The starting design is an antibody Fv set against a YlbF family regulator from Campylobacterales. Its heavy-chain loops lie mostly across the target's strands, while the light chain makes a smaller contact with two aromatic side chains.

Target sequence: MNTVEMAYECACFKKSEYEAKKAFDNQQDAYNYANVLAELMNEEFCSTHQFVSQKTEDDNFIIGVFDNPNAGSCGTGSSDSSCDSGSCGC

Starting design: VH: EVQLVQSGAEVKKPGESLKISCKGSGYDFDAYWIGWVRQMPGKGLEWMGIINPLNGFIRYSPSFQGQVTISADKSITTAYLQWSSLKASDTAMYYCARYELTLESRNYDLWGQGTLVTVSS VL: DIVMTQTPLSSPVTLGQPASISCRSSQSLLFRYGRTYLSWLQQRPGQPPRLLIYEASNRFSGVPDRFSGSGAGTDFTLKISRVEAEDVGVYYCMQYIYLPFTFGGGTKVEIK

Structure prediction before any mutation:
Amino acid sequence: MNTVEMAYECACFKKSEYEAKKAFDNQQDAYNYANVLAELMNEEFCSTHQFVSQKTEDDNFIIGVFDNPNAGSCGTGSSDSSCDSGSCGC
Amino acid sequence: EVQLVQSGAEVKKPGESLKISCKGSGYDFDAYWIGWVRQMPGKGLEWMGIINPLNGFIRYSPSFQGQVTISADKSITTAYLQWSSLKASDTAMYYCARYELTLESRNYDLWGQGTLVTVSS
Amino acid sequence: DIVMTQTPLSSPVTLGQPASISCRSSQSLLFRYGRTYLSWLQQRPGQPPRLLIYEASNRFSGVPDRFSGSGAGTDFTLKISRVEAEDVGVYYCMQYIYLPFTFGGGTKVEIK
């Protein structure tokens, strides 16, 4: 049994229907899920955070939550709708 | 034995390329990030960047973005730091360090021995 | 970038006496759930750095109990209760929560 767990539940994650911890029968399924979920959250959530999968020594997975360096630099493109009114609360 | 072993000292001329290595042994390489740290002669530590060998995610310090390339080959449990064109100001000691991120801790708990790079005309 | 400021730059101490090193961050290092990702590293002459203290106050495995860390928010302190000859070297604080990770400028501990 292998698990995928969020290192931290940001506001965007709490609003989502994604599970904070999920179990799988094997490591490959857990790995694939961790990568897909991180990619989906990077695409679907605001750009405040970047989600990155990582493995543990127990062959489980953690989805790390990092500040997105590009999110804080969106002050010059007022025509860019993703940065229109300030920081997202992800 | 759990260790990071770096490639040997290098003496280079400006404009030459260089790739130095950091090989992890005795632990699950994919479960840790590898960071690179520069120490110029007589100076303090500077964080250069980090790589997650599992998925290839990389983050550079802004001071080093575009100046170096960090990479890893998890099949041989090795991380790399690479210059396409060395400058005399690249003369320094370079350390790799293993970064642990768990739900319960974060730290750089294991350091390589260092690789001295000397770039002179 | 988070700026880490260490004081003093140099700390000459008498063998067997205490030493105290301060680190100040340009912004709070308090993370969710009360975690503080501040470490102290020791670099003995001619050696790579090694981890002494993680999460502000936890001694790493094999570190003598004469080393202790304290502090919260933006102000942190490393103390050596009784300096020994092997404690000579440069000490760095480091924050490892916000990329890019950053080090303090270092504090040299030496026996006077």

Every structure and binding outcome here is computed, not measured. Numbering is sequential along each chain and follows no antibody scheme.

Heavy-chain W33 rests against target V52 and F66 and hydrogen-bonds to target Q54. Around it, CDR-H1 meets target K55 to E57, CDR-H2 bonds to target S53, and CDR-H3 reaches target E5, A7 and I62.

What light-chain R32E does to predicted binding is strengthen it. This CDR-L1 residue lies against target Y8 before and after, while heavy-chain A31 gains a backbone hydrogen bond to target Q54 and CDR-H3 adds packing. The charge reversal may let the Fv settle differently. The swap is carried forward.

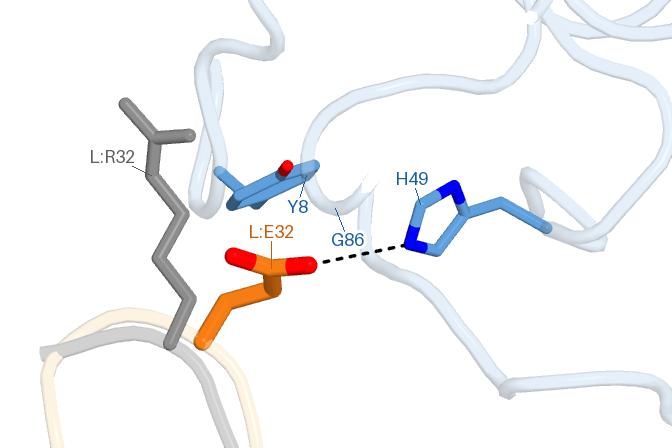
Light-chain R32E near target Y8 and H49, with the old binder laid onto the new pose, the old side chain gray, the new one orange and target residues blue. Each close-up shows one of several predicted models, with close polar atoms joined by dashes; the description keeps to bonds found in a majority of the models.

Judged against the best design so far, heavy-chain R106L + light-chain Y98R confers diminished predicted binding. Light-chain R98 turns packing against target D67 into a salt bridge, but heavy-chain L106 loses the arginine's hydrogen bond to the target V65 backbone and finds no lasting contact. That loss may outweigh the new charge pair, though neither swap is tested alone.

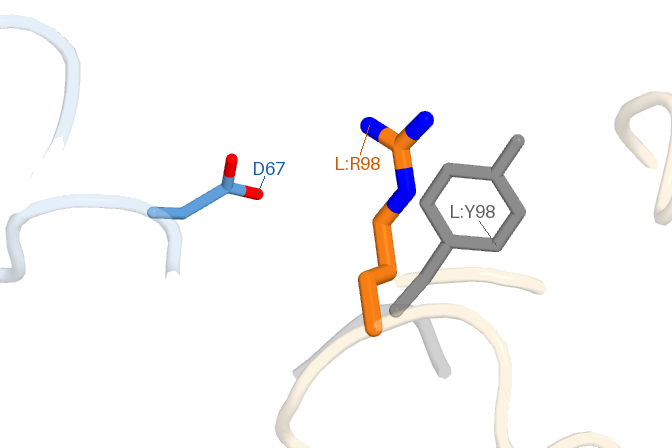
Light-chain Y98R beside target D67, with the old binder laid onto the new pose.

For heavy-chain W33N + light-chain F101Y, the computed verdict is strongly detrimental. The mutant cannot be placed reliably, so its contacts are unknown. Both original rings touch target F66, and the tryptophan also engages target V52 and Q54. A small, polar asparagine probably cannot cover this surface, but the added tyrosine hydroxyl may share the blame.

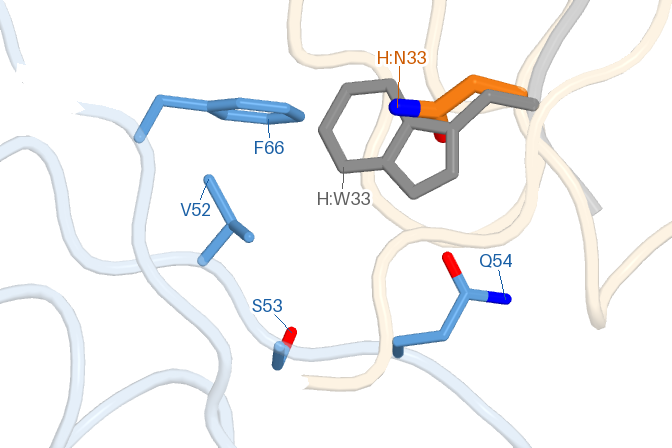
Heavy-chain W33N laid onto the earlier design's pose, with target V52, S53, Q54 and F66.

Relative to the best design so far, heavy-chain A31S + light-chain Y98Q strengthens the modelled association. Serine keeps alanine's contacts and adds hydrogen bonds to target K55 and the target T56 backbone, as a small hydroxyl can beside a polar strand. Glutamine stays against target D67 and also reaches P69. Either swap could account for the gain, and both are kept.

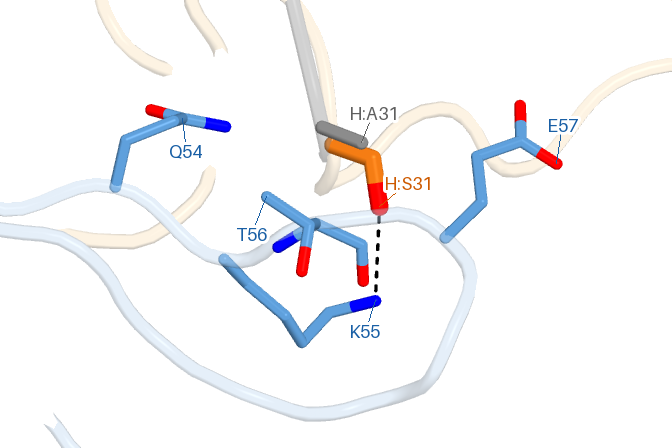
Heavy-chain A31S with target Q54, K55, T56 and E57.

After heavy-chain W33V + light-chain I97K, the binder is predicted to hold the target far more loosely than the best design so far does. Valine gives up the packing against target V52 and F66 and only grazes Q54. Lysine loses isoleucine's packing and backbone-to-backbone hydrogen bond with target D67. Two footholds disappear together, so the cost cannot be divided between them.

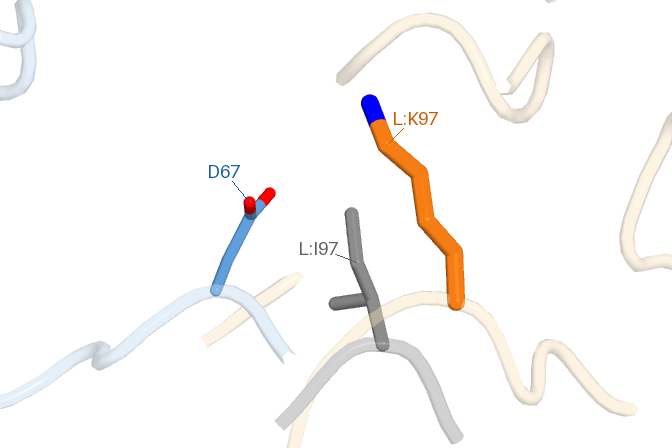
Light-chain I97K beside target D67.

The expected effect of heavy-chain S31R + light-chain L99P is to weaken binding greatly. Arginine makes a salt bridge with target E57 but forfeits serine's hydrogen bonds to target Q54, K55 and T56, and heavy-chain Y32 loses its hold on that same glutamate. Proline gains contact with target F66, although it may also constrain CDR-L3. The disrupted CDR-H1 network is a plausible cause.

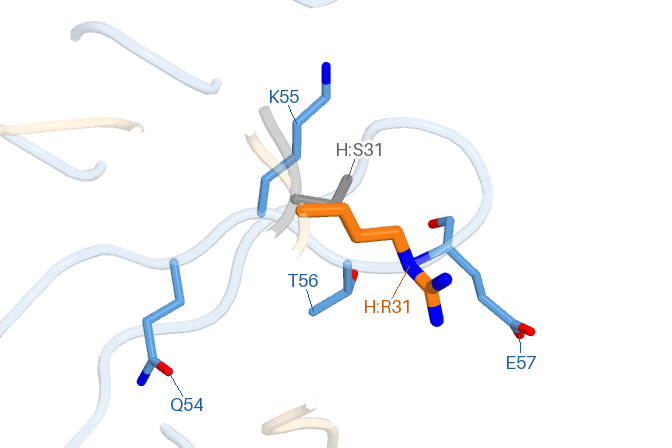
Heavy-chain S31R with target Q54, K55, T56 and E57.

Compared with the best design so far, light-chain I97F confers weaker predicted binding. Phenylalanine preserves both the backbone hydrogen bond and the packing with target D67. Nearby, light-chain Q98 gains a bond to that aspartate while light-chain F31 loses contact with it. The larger ring may disturb its neighbours, but the contacts give no clear explanation.

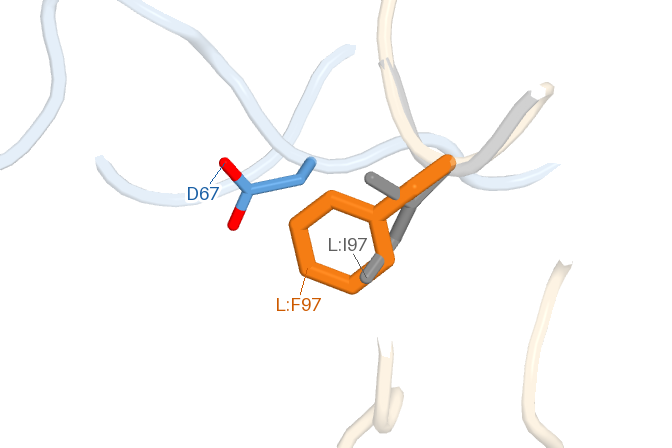
Light-chain I97F beside target D67.

The heavy-chain S31G mutant receives a strongly detrimental prediction. Glycine retains the backbone hydrogen bond to target Q54 but loses the bonds to target K55 and T56 and the packing against T56 and E57. This single swap shows that the side chain matters in the model, probably through those contacts and perhaps by limiting loop flexibility.

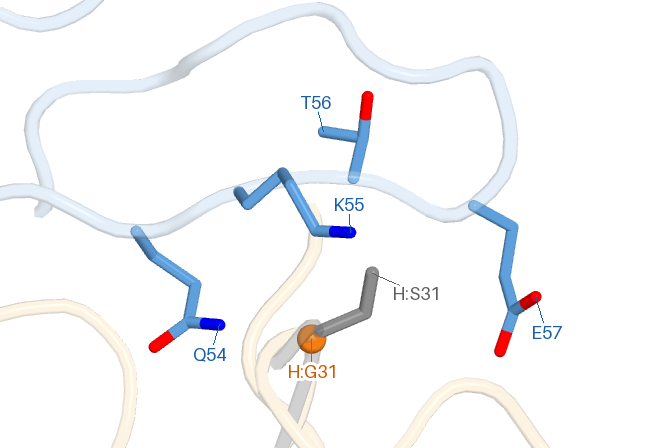
Heavy-chain S31G with target Q54, K55, T56 and E57.

Relative to the best design so far, heavy-chain N55H greatly weakens the computed association. Asparagine touches target Y31 and bonds to target N35 and S53, spanning helix and strand. Histidine bonds only to target S53. Its bulkier ring may fit poorly where the two elements meet.

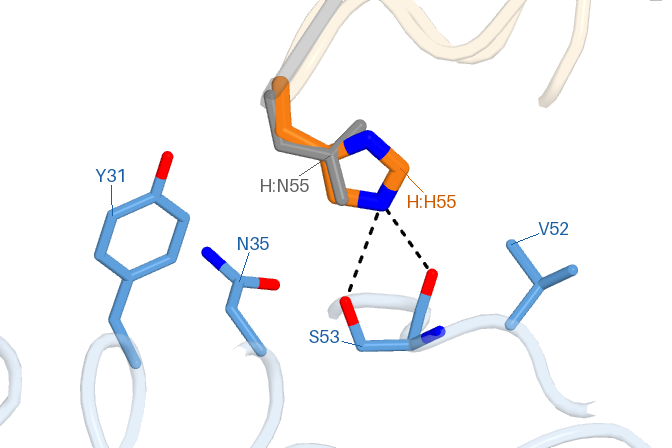
Heavy-chain N55H among target Y31, N35, V52 and S53.

After light-chain Y33N, the binder is expected to hold on more tightly than the best design so far does. Both residues lie against target Y8, and the only other change is a lost backbone hydrogen bond from heavy-chain D30 to target Q54. The contacts do not explain the improvement. The swap is retained.

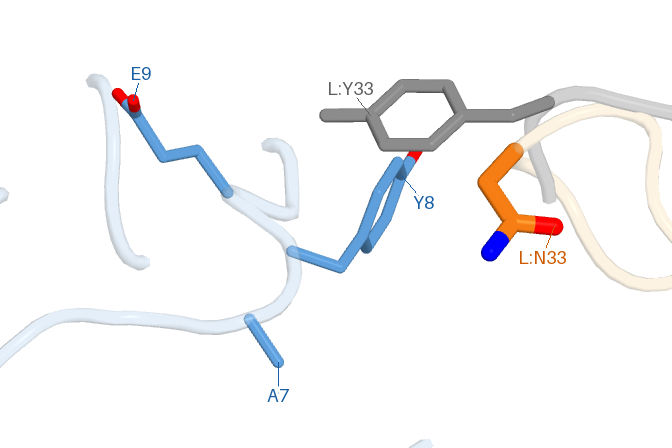
Light-chain Y33N near target A7, Y8 and E9.

What heavy-chain N52H does to modelled binding is weaken it sharply. Asparagine bonds to the target S53 backbone and to target Q54. Histidine instead leans on that glutamine and bonds to the target K55 backbone, while neighbouring hydrogen bonds rearrange. The compact amide seems to offer a geometry that the ring cannot reproduce.

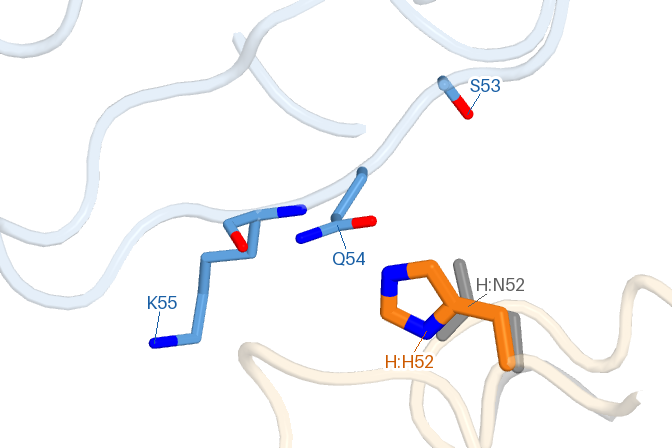
Heavy-chain N52H with target S53, Q54 and K55.

Judged against the best design so far, heavy-chain D30E + Y32R confers reduced predicted binding. Glutamate makes a backbone hydrogen bond to target Q54, where aspartate had little contact. Arginine replaces tyrosine's hydrogen bond and packing at target E57 with a salt bridge. Meanwhile, heavy-chain S31 loses its bonds to target K55 and T56, which may cost more than the pair gains.

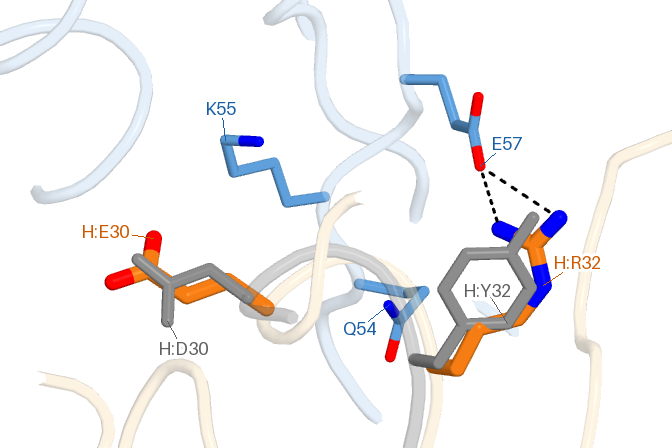
Heavy-chain D30E + Y32R with target Q54, K55 and E57.

For heavy-chain R59N + light-chain Y96D, the computed verdict is beneficial. Asparagine drops arginine's hydrogen bond to target Q50, and light-chain position 96 only brushes target F66 in either form. Heavy-chain D30 regains its backbone bond to target Q54, but that bond comes and goes without tracking the outcomes. The reason for the gain is unclear, and both swaps go forward.

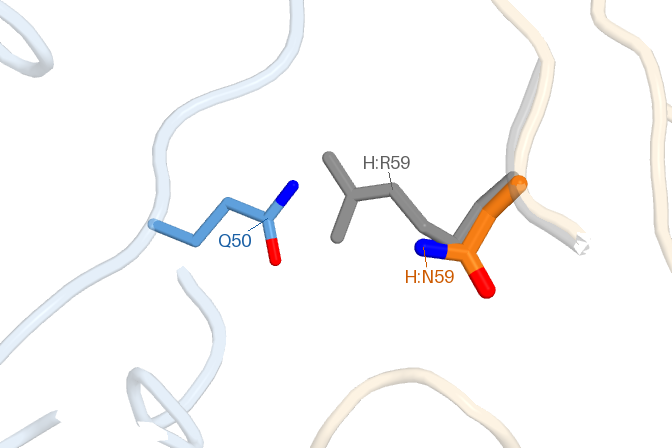
Heavy-chain R59N near target Q50.

Relative to the best design so far, heavy-chain L103V + light-chain L99H weakens the predicted association. The shorter valine still reaches target A7 but no longer E5 or I62. Histidine gains a bond to target Q50 and contact with target F66, while heavy-chain W33 loses contact with that ring. Lost packing at either site could be responsible.

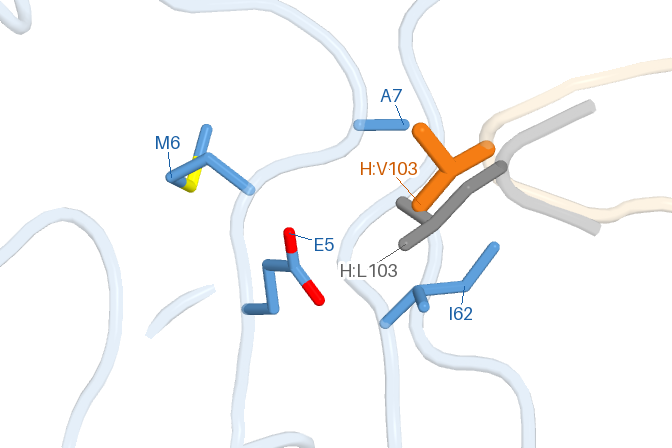
Heavy-chain L103V with target E5, M6, A7 and I62.

After heavy-chain D28S, the modelled hold is about as tight as that of the best design so far. Serine gives up a salt bridge to target K55 and packing against target E57, but also removes a negative charge near target D59. Heavy-chain D30 takes over the salt bridge, so the effects may cancel. The swap is not kept.

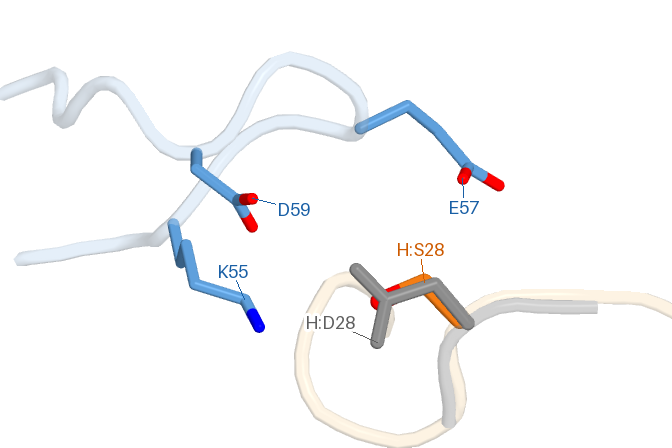
Heavy-chain D28S near target K55, E57 and D59.

Heavy-chain N55S leaves predicted binding about as it is. Serine makes only faint contact with target Y31, N35 and S53, so asparagine's interactions there appear dispensable. This suggests that histidine's penalty at the same position comes from bulk or shape more than from missing bonds. Asparagine stays.

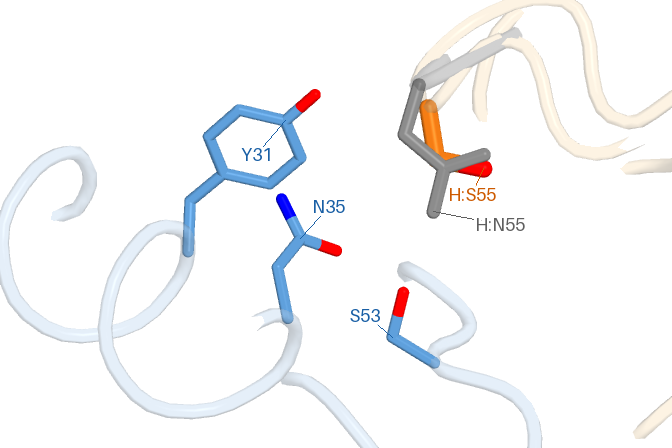
Heavy-chain N55S near target Y31, N35 and S53.

The best design overall carries heavy-chain A31S + R59N and light-chain R32E + Y33N + Y96D + Y98Q. Its predicted binding is far better than that of the start, and its interface is modelled with confidence.

Final design: VH: EVQLVQSGAEVKKPGESLKISCKGSGYDFDSYWIGWVRQMPGKGLEWMGIINPLNGFINYSPSFQGQVTISADKSITTAYLQWSSLKASDTAMYYCARYELTLESRNYDLWGQGTLVTVSS VL: DIVMTQTPLSSPVTLGQPASISCRSSQSLLFENGRTYLSWLQQRPGQPPRLLIYEASNRFSGVPDRFSGSGAGTDFTLKISRVEAEDVGVYYCMQDIQLPFTFGGGTKVEIK

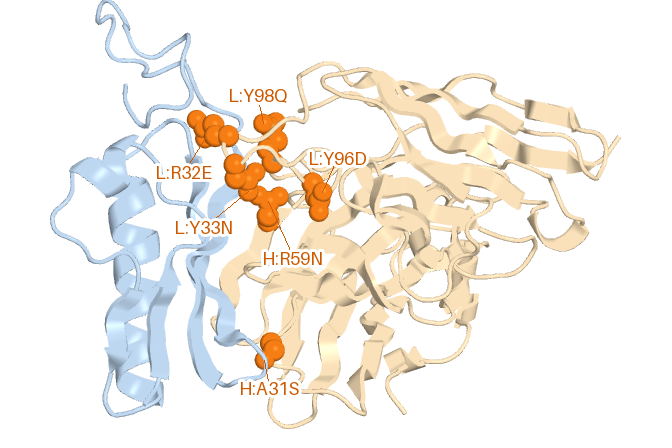
The whole final complex, with the target pale blue, the binder pale orange and side chains that differ from the start shown as orange spheres.

The predictions favor a binder that follows target S53 to E57 with closely fitted hydrogen bonds. That means a small hydroxyl at heavy-chain 31, a compact amide at heavy-chain 52 and probably tyrosine at heavy-chain 32. Heavy-chain 55 accepts asparagine or serine, and heavy-chain 28 need not be charged.

They also favor keeping heavy-chain W33 and light-chain F101 against target F66, heavy-chain L103 against target A7 and I62, and heavy-chain R106 at the target V65 backbone, although this evidence comes from paired swaps. At target D67, the preferred design has light-chain I97 and Q98. Near target Y8, glutamate at light-chain 32 and asparagine at light-chain 33 each improve the prediction.

The swaps to avoid are histidine at heavy-chain 52 or 55, glycine at heavy-chain 31, phenylalanine at light-chain 97 and probably a small residue in place of heavy-chain W33. Every mutant that adds an arginine salt bridge to target E57 or D67 also loses other contacts and ranks lower, so the predictions favor preserving the existing fit over trading it for a charge pair.